Side-chain changes in a nanobody designed against a Pelagomonas calceolata cupin

A loop methionine, flanked by a nearby proline and tryptophan, marked the site that a 115-residue nanobody faced on the cupin type-1 domain-containing protein of Pelagomonas calceolata. All structures and outcomes described here were computed, and none was tested by experiment.

Target sequence: MASPDVVCQPCGSALGAPTKEFGGAKMWLKKDLPDGRQVQRIFIPKGFDWVKTISPMLSKAGEGPVMWCPVTHFGYLESGSMGIKFKDDPDNIKIIKAGETYLVPPGHIPVMNEDAVMVEFTQDTTYTSAEVQAKMKD

Starting nanobody: QVQLVESGGGLVQAGGSLRLSCAASGFTVGDYAMAWYRQAPGKEREWVAAIWSYKGIIKYADSVKGRFTISRDNAKNTVYLQMNSLKPEDTAVYYCYVFVGRDYWGQGTQVTVSA

Modelled complex:
């Protein structure tokens, strides 16, 4: 039997086109991994406004607006920094720095004071469902 | 100093109409996501309608779709909720909402729909 391919690259620094672009953010997505796993490489630019760009995409008709990200994020910040604002304590922004791993519970939004690149690992399809993907056309 | 002041509530007979206004200060209405919520006595606050700055996207709760219309007037810095074909079930305090870095709420305006 052939050995499995052990490298799971969601698109590297030699950069193919991103899988999705939204509000200046870019995602390189690897899905169809065992157990529904996904690997996402994400670029988020300075000044990214999650509520302006992502909230309407995640907010389904008939189900109240989604103003705070409902997804747990598990990842590694490769470059830059990322602020995290929580709904329950919005005046205390937590900072994730390059080289740190993170687990961010639901009820947050990013605060981007500089460009950042990160890699996230998830089984959640909230951002990658066919409905959301269709709304993110160029 | 974000402020939201709702007005236009009152008593109306079933089948009637009202227009609610939410006068905003401390931000520009067209630049932020805004919504209307309502809370009936003994119930939790529920979403009614929302308008986003991105592409002017508008969404409604199923219970009001086709009867209520959210809109905005950027020159007056005001968001509206036009409520038509009102039912007794629409009786509630209606709250204006904006997201400007965090959630902000108005103080509410009472709408009462009598049979």
């Amino acid at each position: 039997m052939a050995s499995p391919d052990v490298v799971c690259q969601p698109c590297g620094s030699a950069l193919g086109a991103p899988t999705k672009e939204f509000g200046g953010a870019k995602m390189w997505l690897k899905k169809d991994l065992p157990d529904g796993r996904q690997v996402q490489r994400i670029f988020i630019p300075k000044g990214f406004d999650w509520v302006k760009t992502i909230s309407p995409m995640l907010s389904k008709a008939g189900e109240g607006p989604v103003m705070w990200c409902p997804v747990t994020h598990f990842g590694y910040l490769e470059s830059g920094s990322m602020g995290i604002k929580f709904k329950d304590d919005p005046d205390n922004i937590k900072i994730i720095k390059a080289g740190e791993t993170y687990l961010v519970p639901p009820g947050h939004i990013p605060v981007m004071n500089e460009d950042a690149v990160m890699v996230e690992f998830t089984q959640d399809t909230t951002y990658t469902s066919a409905e959301v993907q269709a709304k993110m056309k160029d | 100093q974000v402020q939201l002041v709702e007005s236009g509530g009152g008593l109306v007979q079933a089948g009637g109409s009202l227009r609610l206004s939410c006068a905003a200060s401390g931000f520009t209405v067209g630049d932020y996501a805004m919504a209307w919520y309502r809370q009936a006595p003994g119930k939790e606050r529920e979403w009614v309608a929302a308008i986003w700055s991105y592409k002017g996207i508008i969404k409604y709760a199923d219970s009001v779709k086709g009867r209520f219309t959210i809109s905005r007037d950027n020159a007056k810095n005001t968001v509206y909720l036009q409520m038509n074909s009102l039912k007794p079930e629409d009786t509630a305090v209606y709250y204006c909402y904006v997201f400007v870095g965090r959630d902000y709420w108005g103080q509410g305006t009472q709408v009462t729909v009598s049979a």

Residues were numbered sequentially along each chain, without an antibody scheme. In the starting model, the nanobody's Ala33, Trp52, Tyr97 and Phe99 surrounded target Met67, and its framework Trp47 lay along the target loop from Gly62 to Pro65. CDR2 met the helical region around target Ser55 and Pro56, while CDR3 reached target Trp68, Lys85 and Asp91. Each nanobody mutant was built from the running best, initially this design, and compared with it.

Our model suggested that changing tyrosine 97 to phenylalanine had little effect on recognition of the target. Either ring rested against target Met67 from this CDR3 position, so the hydroxyl appeared dispensable. The starting design remained the running best.

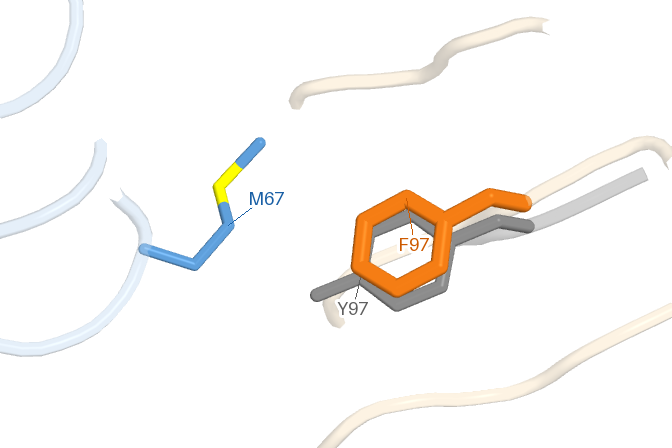
Tyrosine 97 to phenylalanine beside target Met67, with the old side chain in gray, the new one in orange and the target in blue. Only one of the repeated predictions is pictured each time, with dashes for its possible hydrogen bonds; the discussion ignores those that don't recur across predictions.

The mutant combining alanine 50 to isoleucine with tyrosine 54 to aspartate was predicted to gain affinity, and became the running best. In CDR2, Ile50 kept the contact with target Pro65, while Asp54 stayed against target Lys52 but gave up target Pro56 and Met57. More nonpolar surface beside the proline or a negative charge near the lysine could have helped, but the two changes were not separated.

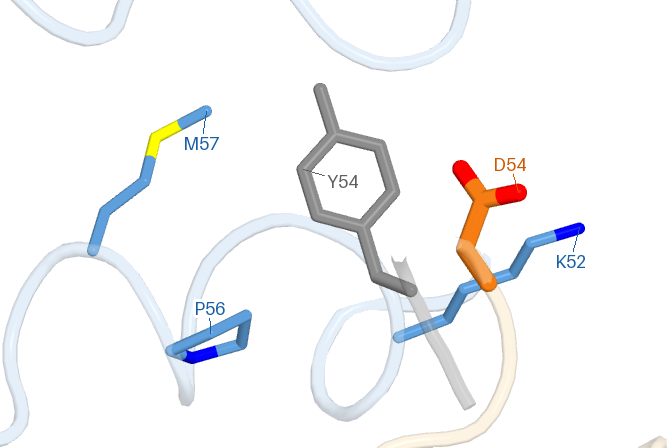
Tyrosine 54 to aspartate, with target Lys52, Pro56 and Met57.

With isoleucine 50 to phenylalanine and aspartate 103 to alanine, the nanobody was modelled as a far worse binder than the running best. Ile50 had rested on target Pro65 and Asp103 had grazed target Trp68 and Lys87, but the mutant could not be placed reliably. Crowding by the ring or loss of the CDR3 acid may have been responsible.

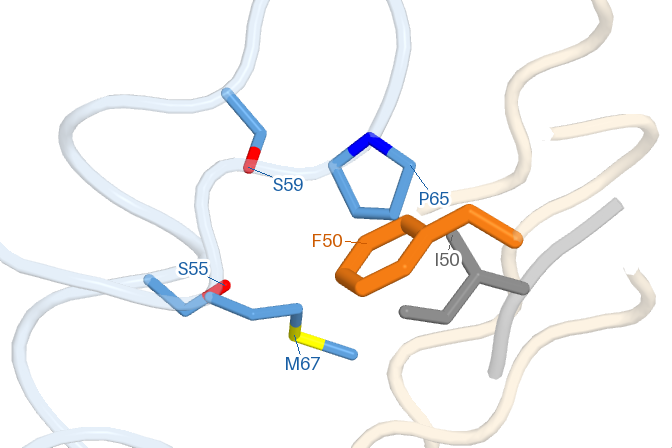
Isoleucine 50 to phenylalanine, with target Ser55, Ser59, Pro65 and Met67.

Introducing tyrosine 32 to asparagine into the running best improved its predicted grip on the target, and the change was carried forward. Neither residue at this CDR1 position made a lasting contact with the target, so the contacts did not explain the gain. An influence on loop shape was one possibility.

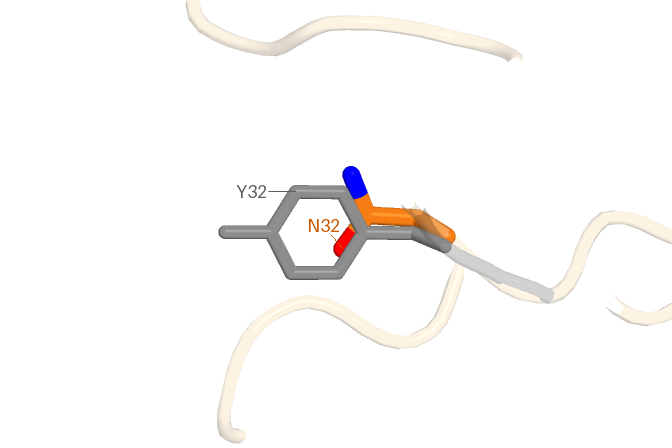
Tyrosine 32 to asparagine, with no target residue near enough to draw.

Upon changing tryptophan 52 to tyrosine and serine 53 to phenylalanine, the complex was expected to form far less readily. In CDR2, Tyr52 kept the hydrogen bond to target Ser55 and added one to target Ser59, but lost the tryptophan's packing against target Ser59 and Pro65. Phe53 pressed on target Val51 and Lys52, where serine had only brushed the lysine. The new contacts apparently could not replace the broad indole surface, although the bulk of Phe53 may also have hurt.

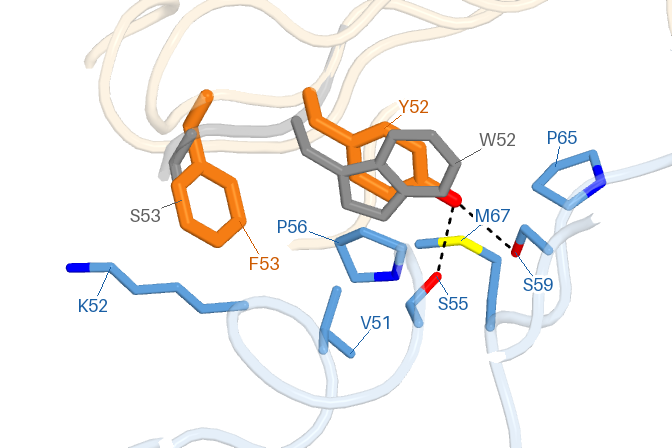
Tryptophan 52 to tyrosine and serine 53 to phenylalanine, with target residues including Val51, Lys52, Ser55, Ser59 and Pro65.

Isoleucine 57 to threonine with tyrosine 97 to aspartate brought essentially no change from the running best in computed binding, and the pair was not kept. Thr57 in CDR2 still touched target Pro56, whereas Asp97 lost the contact with target Met67. The hydrogen bond from nanobody Asp103 to target Trp68 also disappeared, suggesting that neither it nor the ring at position 97 was essential.

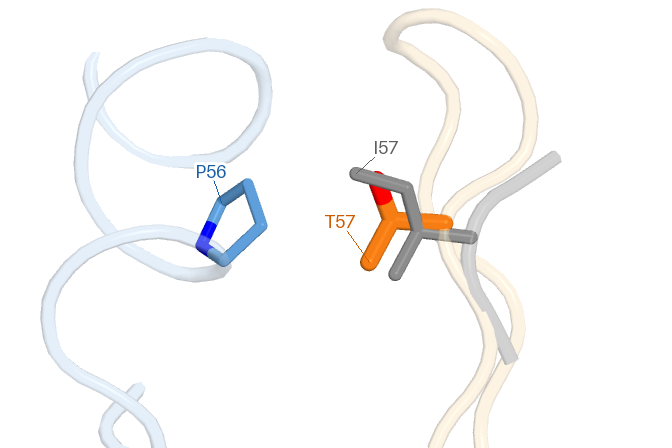
Isoleucine 57 to threonine beside target Pro56.

The model indicated that alanine 33 to isoleucine severely hindered recognition of the target. This CDR1 alanine had scarcely reached target Val51 and Met67, and isoleucine packed against both. However, nanobody Trp47, Ile50 and Trp52 lost their respective contacts with target Gly62, Met67 and Pro65, as though the larger side chain had wedged the surfaces apart.

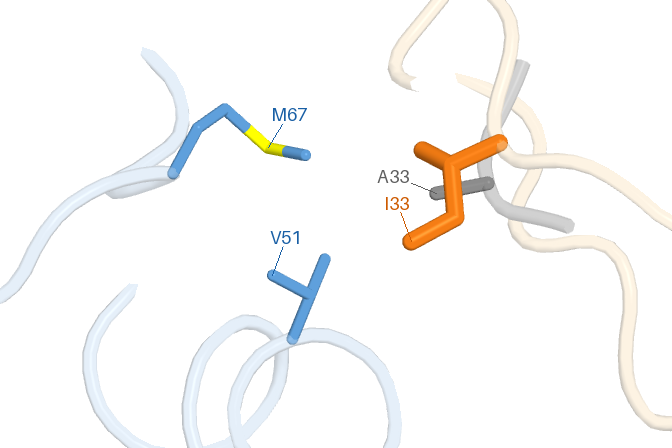
Alanine 33 to isoleucine, with target Val51 and Met67.

The mutant carrying aspartate 54 to phenylalanine and glycine 101 to glutamate was predicted to lose affinity. Phe54 touched target Met57 as well as Lys52, and Glu101 in CDR3 preserved the backbone hydrogen bond to target Lys85. No lost contact explained the decline, which may have reflected removal of the acid near target Lys52 or of glycine's backbone freedom.

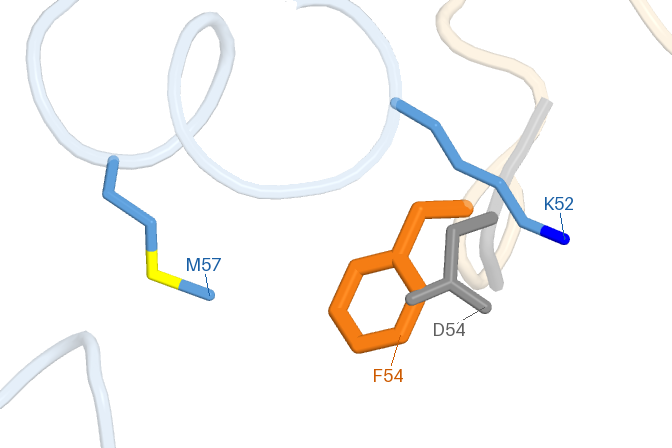
Aspartate 54 to phenylalanine, with target Lys52 and Met57.

With asparagine 32 to tyrosine and arginine 102 to asparagine, the nanobody was a worse predicted binder than the running best. Position 32 still made no stable target contact. In CDR3, Asn102 lost the arginine's salt bridge to target Asp91 and most of its contact with target Pro90. Losing the charge pair plausibly mattered, but the mutant also undid the earlier gain at position 32.

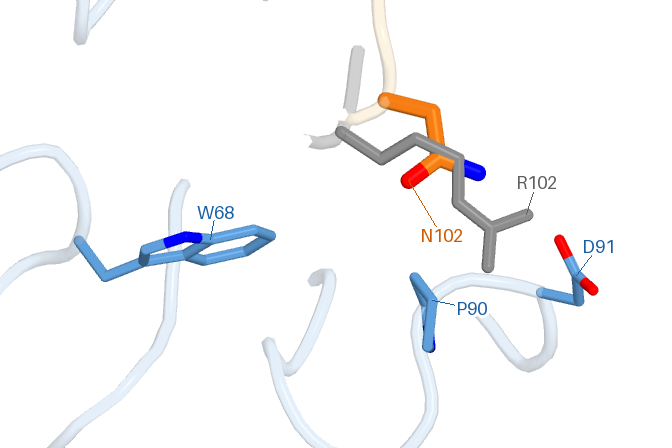
Arginine 102 to asparagine, with target Trp68, Pro90 and Asp91.

Grafting tyrosine 97 to phenylalanine and phenylalanine 99 to glycine onto the running best loosened its modelled grip. Phe97 still met target Met67. Phe99 had covered a hydrophobic patch of target Val51, Met67, Trp68 and Ile109, whereas glycine only skimmed the first two. Because the change at 97 had been neutral in the starting design, the missing ring at 99 was the likelier cause.

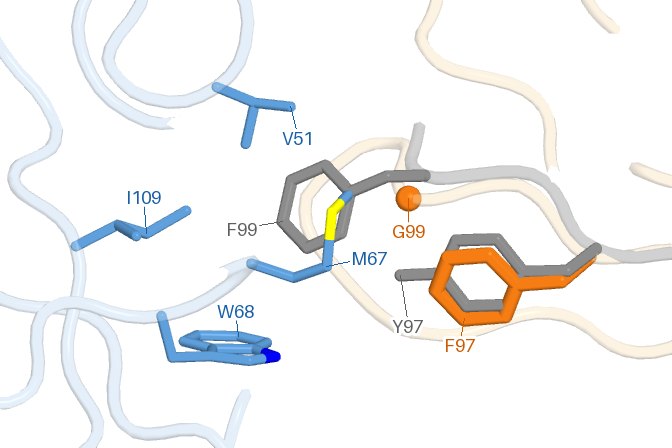
Phenylalanine 99 to glycine and tyrosine 97 to phenylalanine, with target Val51, Met67, Trp68 and Ile109.

After the changes lysine 59 to asparagine and aspartate 103 to methionine, the complex was predicted to form much less readily. Lys59 in CDR2 had hydrogen-bonded to the backbone of target Ser59, despite lying near the like charge of target Lys135, and Asp103 had bonded to target Trp68. The mutant had no dependable docked arrangement, so the damage could not be traced to either change.

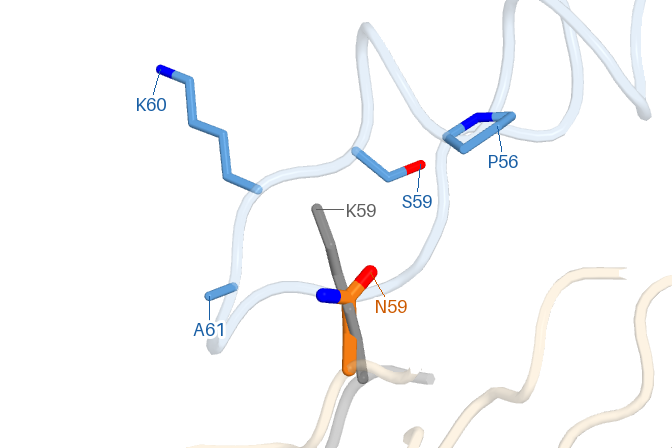
Lysine 59 to asparagine, with target Pro56, Ser59, Lys60 and Ala61.

Aspartate 54 to glutamate left computed binding level with the running best, and aspartate was retained. Both acids lay against target Lys52, suggesting that this position tolerated an extra methylene when the charge was preserved.

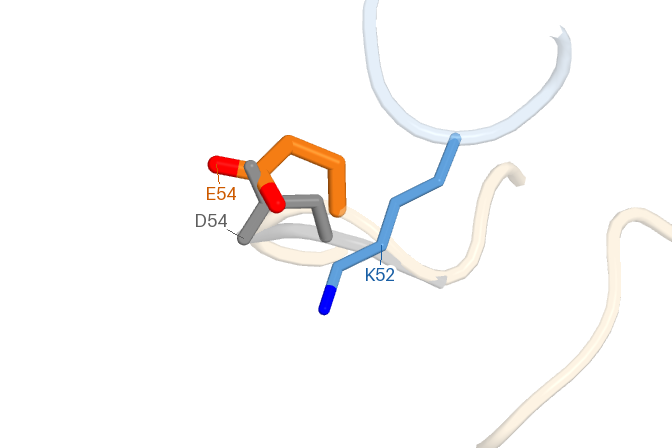
Aspartate 54 to glutamate beside target Lys52.

Our model suggested that lysine 55 to proline together with aspartate 103 to glutamate enhanced recognition, and this mutant became the running best. Position 55 in CDR2 had no persistent target contact before or after. Glu103 gave up the hydrogen bond to target Trp68 and only lightly touched target Met67, Trp68 and Lys87. The contacts did not account for the gain, though a stiffer CDR2 or a better-placed charge might have contributed.

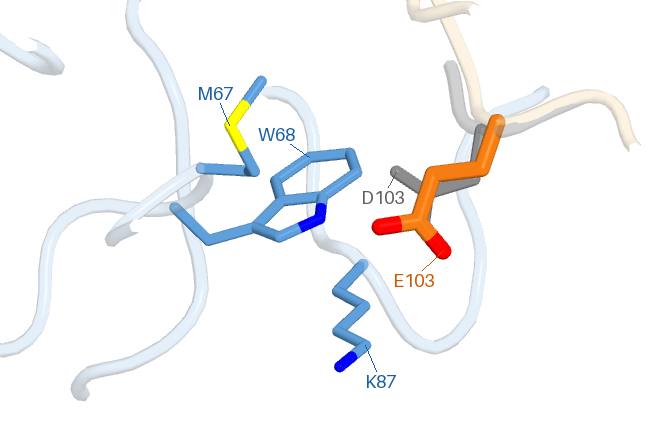
Aspartate 103 to glutamate, with target Met67, Trp68 and Lys87.

The mutant with proline 55 to lysine and valine 100 to alanine was expected to keep roughly the affinity of the running best, and was not adopted. Neither position engaged the target steadily with either residue. Removing the proline without evident cost pointed to Glu103 as the source of the preceding gain, although the accompanying CDR3 change left this uncertain.

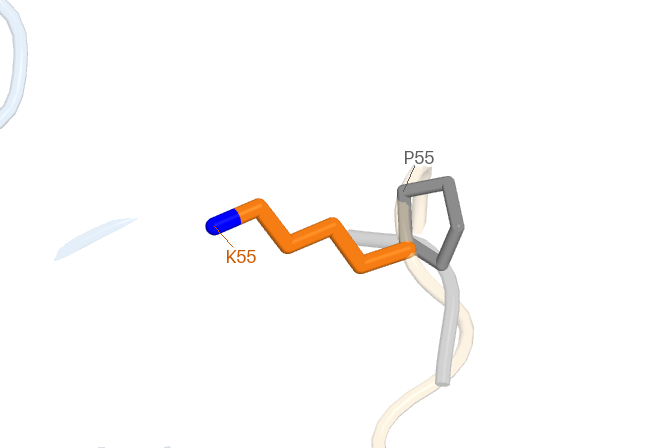
Proline 55 to lysine, with no target residue near enough to draw.

Changing tryptophan 52 to leucine gave a far worse predicted binder than the running best. The tryptophan had spanned target Val51, Ser55, Pro56, Ser59 and Pro65 and hydrogen-bonded to that Ser55. With leucine, the model found no convincing placement. A smaller aliphatic side chain presumably supplied too little surface, and it could not form the hydrogen bond.

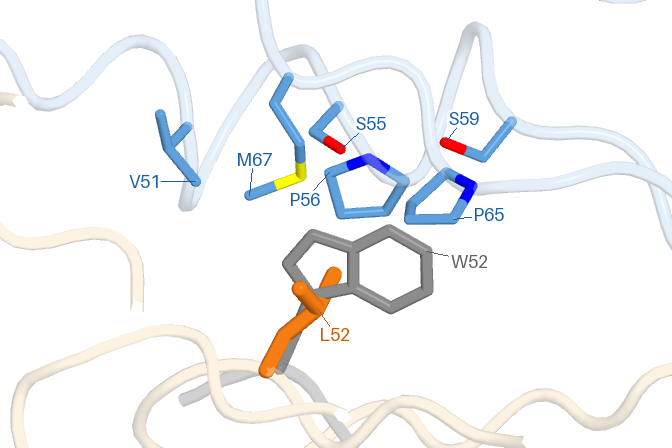
Tryptophan 52 to leucine, with target Val51, Ser55, Pro56, Ser59, Pro65 and Met67.

Introducing phenylalanine 99 to aspartate and glycine 101 to leucine greatly loosened the predicted grip. Asp99 traded the whole hydrophobic patch for a salt bridge with target Lys85, while Leu101 kept the backbone hydrogen bond to that lysine. Nanobody Arg102 also slipped off target Pro90. The charge pair seemed a poor substitute for nonpolar packing, though replacing the glycine may have added to the loss.

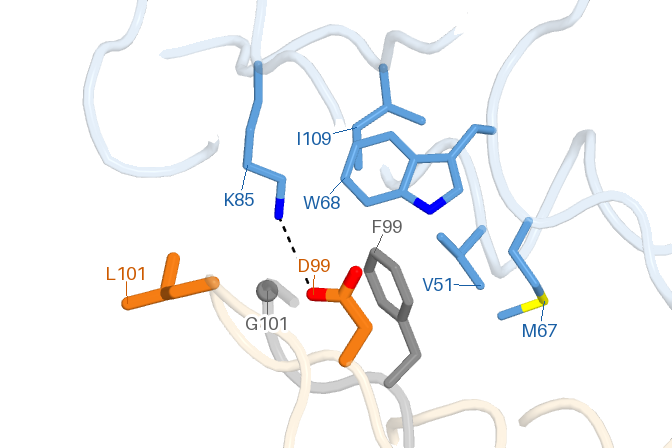
Phenylalanine 99 to aspartate and glycine 101 to leucine, with target Val51, Met67, Trp68, Lys85 and Ile109.

Upon changing alanine 33 to methionine, the modelled complex formed far less readily. Where alanine had made glancing contact with target Val51 and Met67, methionine lay against target Pro65 and Met67. Nanobody Ile50 lost target Met67, and nanobody Arg102 lost target Pro90. As with isoleucine, the position appeared too cramped for a large side chain, even a flexible one.

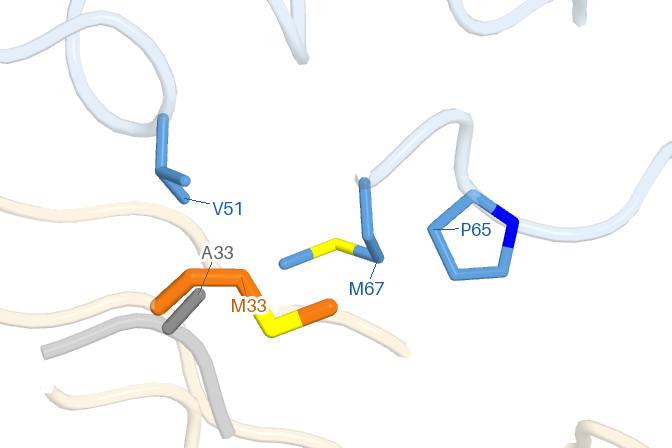
Alanine 33 to methionine, with target Val51, Pro65 and Met67.

Aspartate 54 to glutamate with phenylalanine 99 to tyrosine was a large regression from the running best in predicted binding. Either acid only grazed target Lys52. Tyr99 kept target Val51, Trp68 and Ile109 but lost Met67, and contacts from nanobody Trp47, Ile50 and Arg102 also fell away. Since Glu54 had been neutral earlier, the probable cause was a hydroxyl that fitted poorly in the hydrophobic patch.

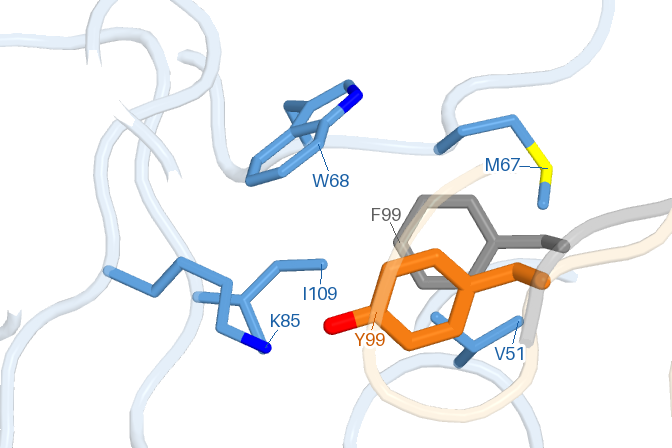
Phenylalanine 99 to tyrosine, with target Val51, Met67, Trp68, Lys85 and Ile109.

The best design overall carried tyrosine 32 to asparagine, alanine 50 to isoleucine, tyrosine 54 to aspartate, lysine 55 to proline and aspartate 103 to glutamate. It was predicted to bind far better than the starting nanobody, with a confidently modelled interface.

Final nanobody: QVQLVESGGGLVQAGGSLRLSCAASGFTVGDNAMAWYRQAPGKEREWVAIIWSDPGIIKYADSVKGRFTISRDNAKNTVYLQMNSLKPEDTAVYYCYVFVGREYWGQGTQVTVSA

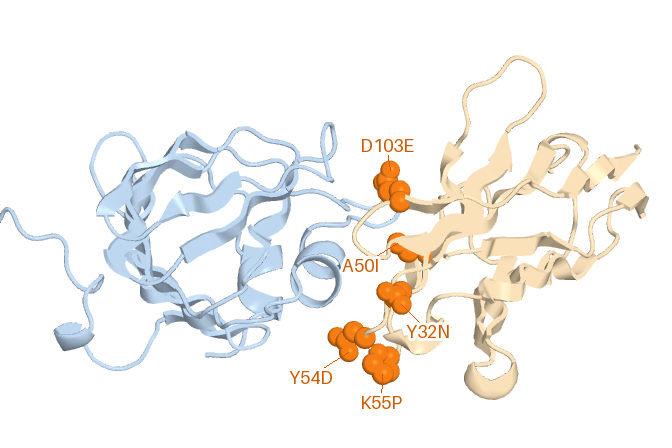
The final complex, with the target in pale blue, the nanobody in pale orange and side chains that differ from the start as orange spheres.

Taken together, the predictions favored a binder anchored by two aromatic residues: tryptophan at 52, across target Ser55, Pro56, Ser59 and Pro65, and phenylalanine at 99, on target Val51, Met67, Trp68 and Ile109. They also favored a small alanine at 33 beside target Met67. In the preferred interface, the binder's Trp47 and Ile50 covered the target's Pro65 loop, its Lys59 bonded to the backbone of target Ser59, its Gly101 backbone bonded to target Lys85, and its Arg102 paired with target Asp91, although none of these was tested alone. Asparagine was preferred to tyrosine at binder position 32, and acids appeared suitable at 54 and 103, mostly on the evidence of paired changes. Binder positions 55, 57, 97 and 100 tolerated the substitutions tried.

The predictions argued against bulk at 33 and against replacing Trp52 or Phe99, even with tyrosine. Less certainly, they disfavored a ring at 50 and loss of the acid at 103. New contacts gained at the expense of the existing packing around target Pro65 and Met67 repeatedly accompanied weaker predicted binding.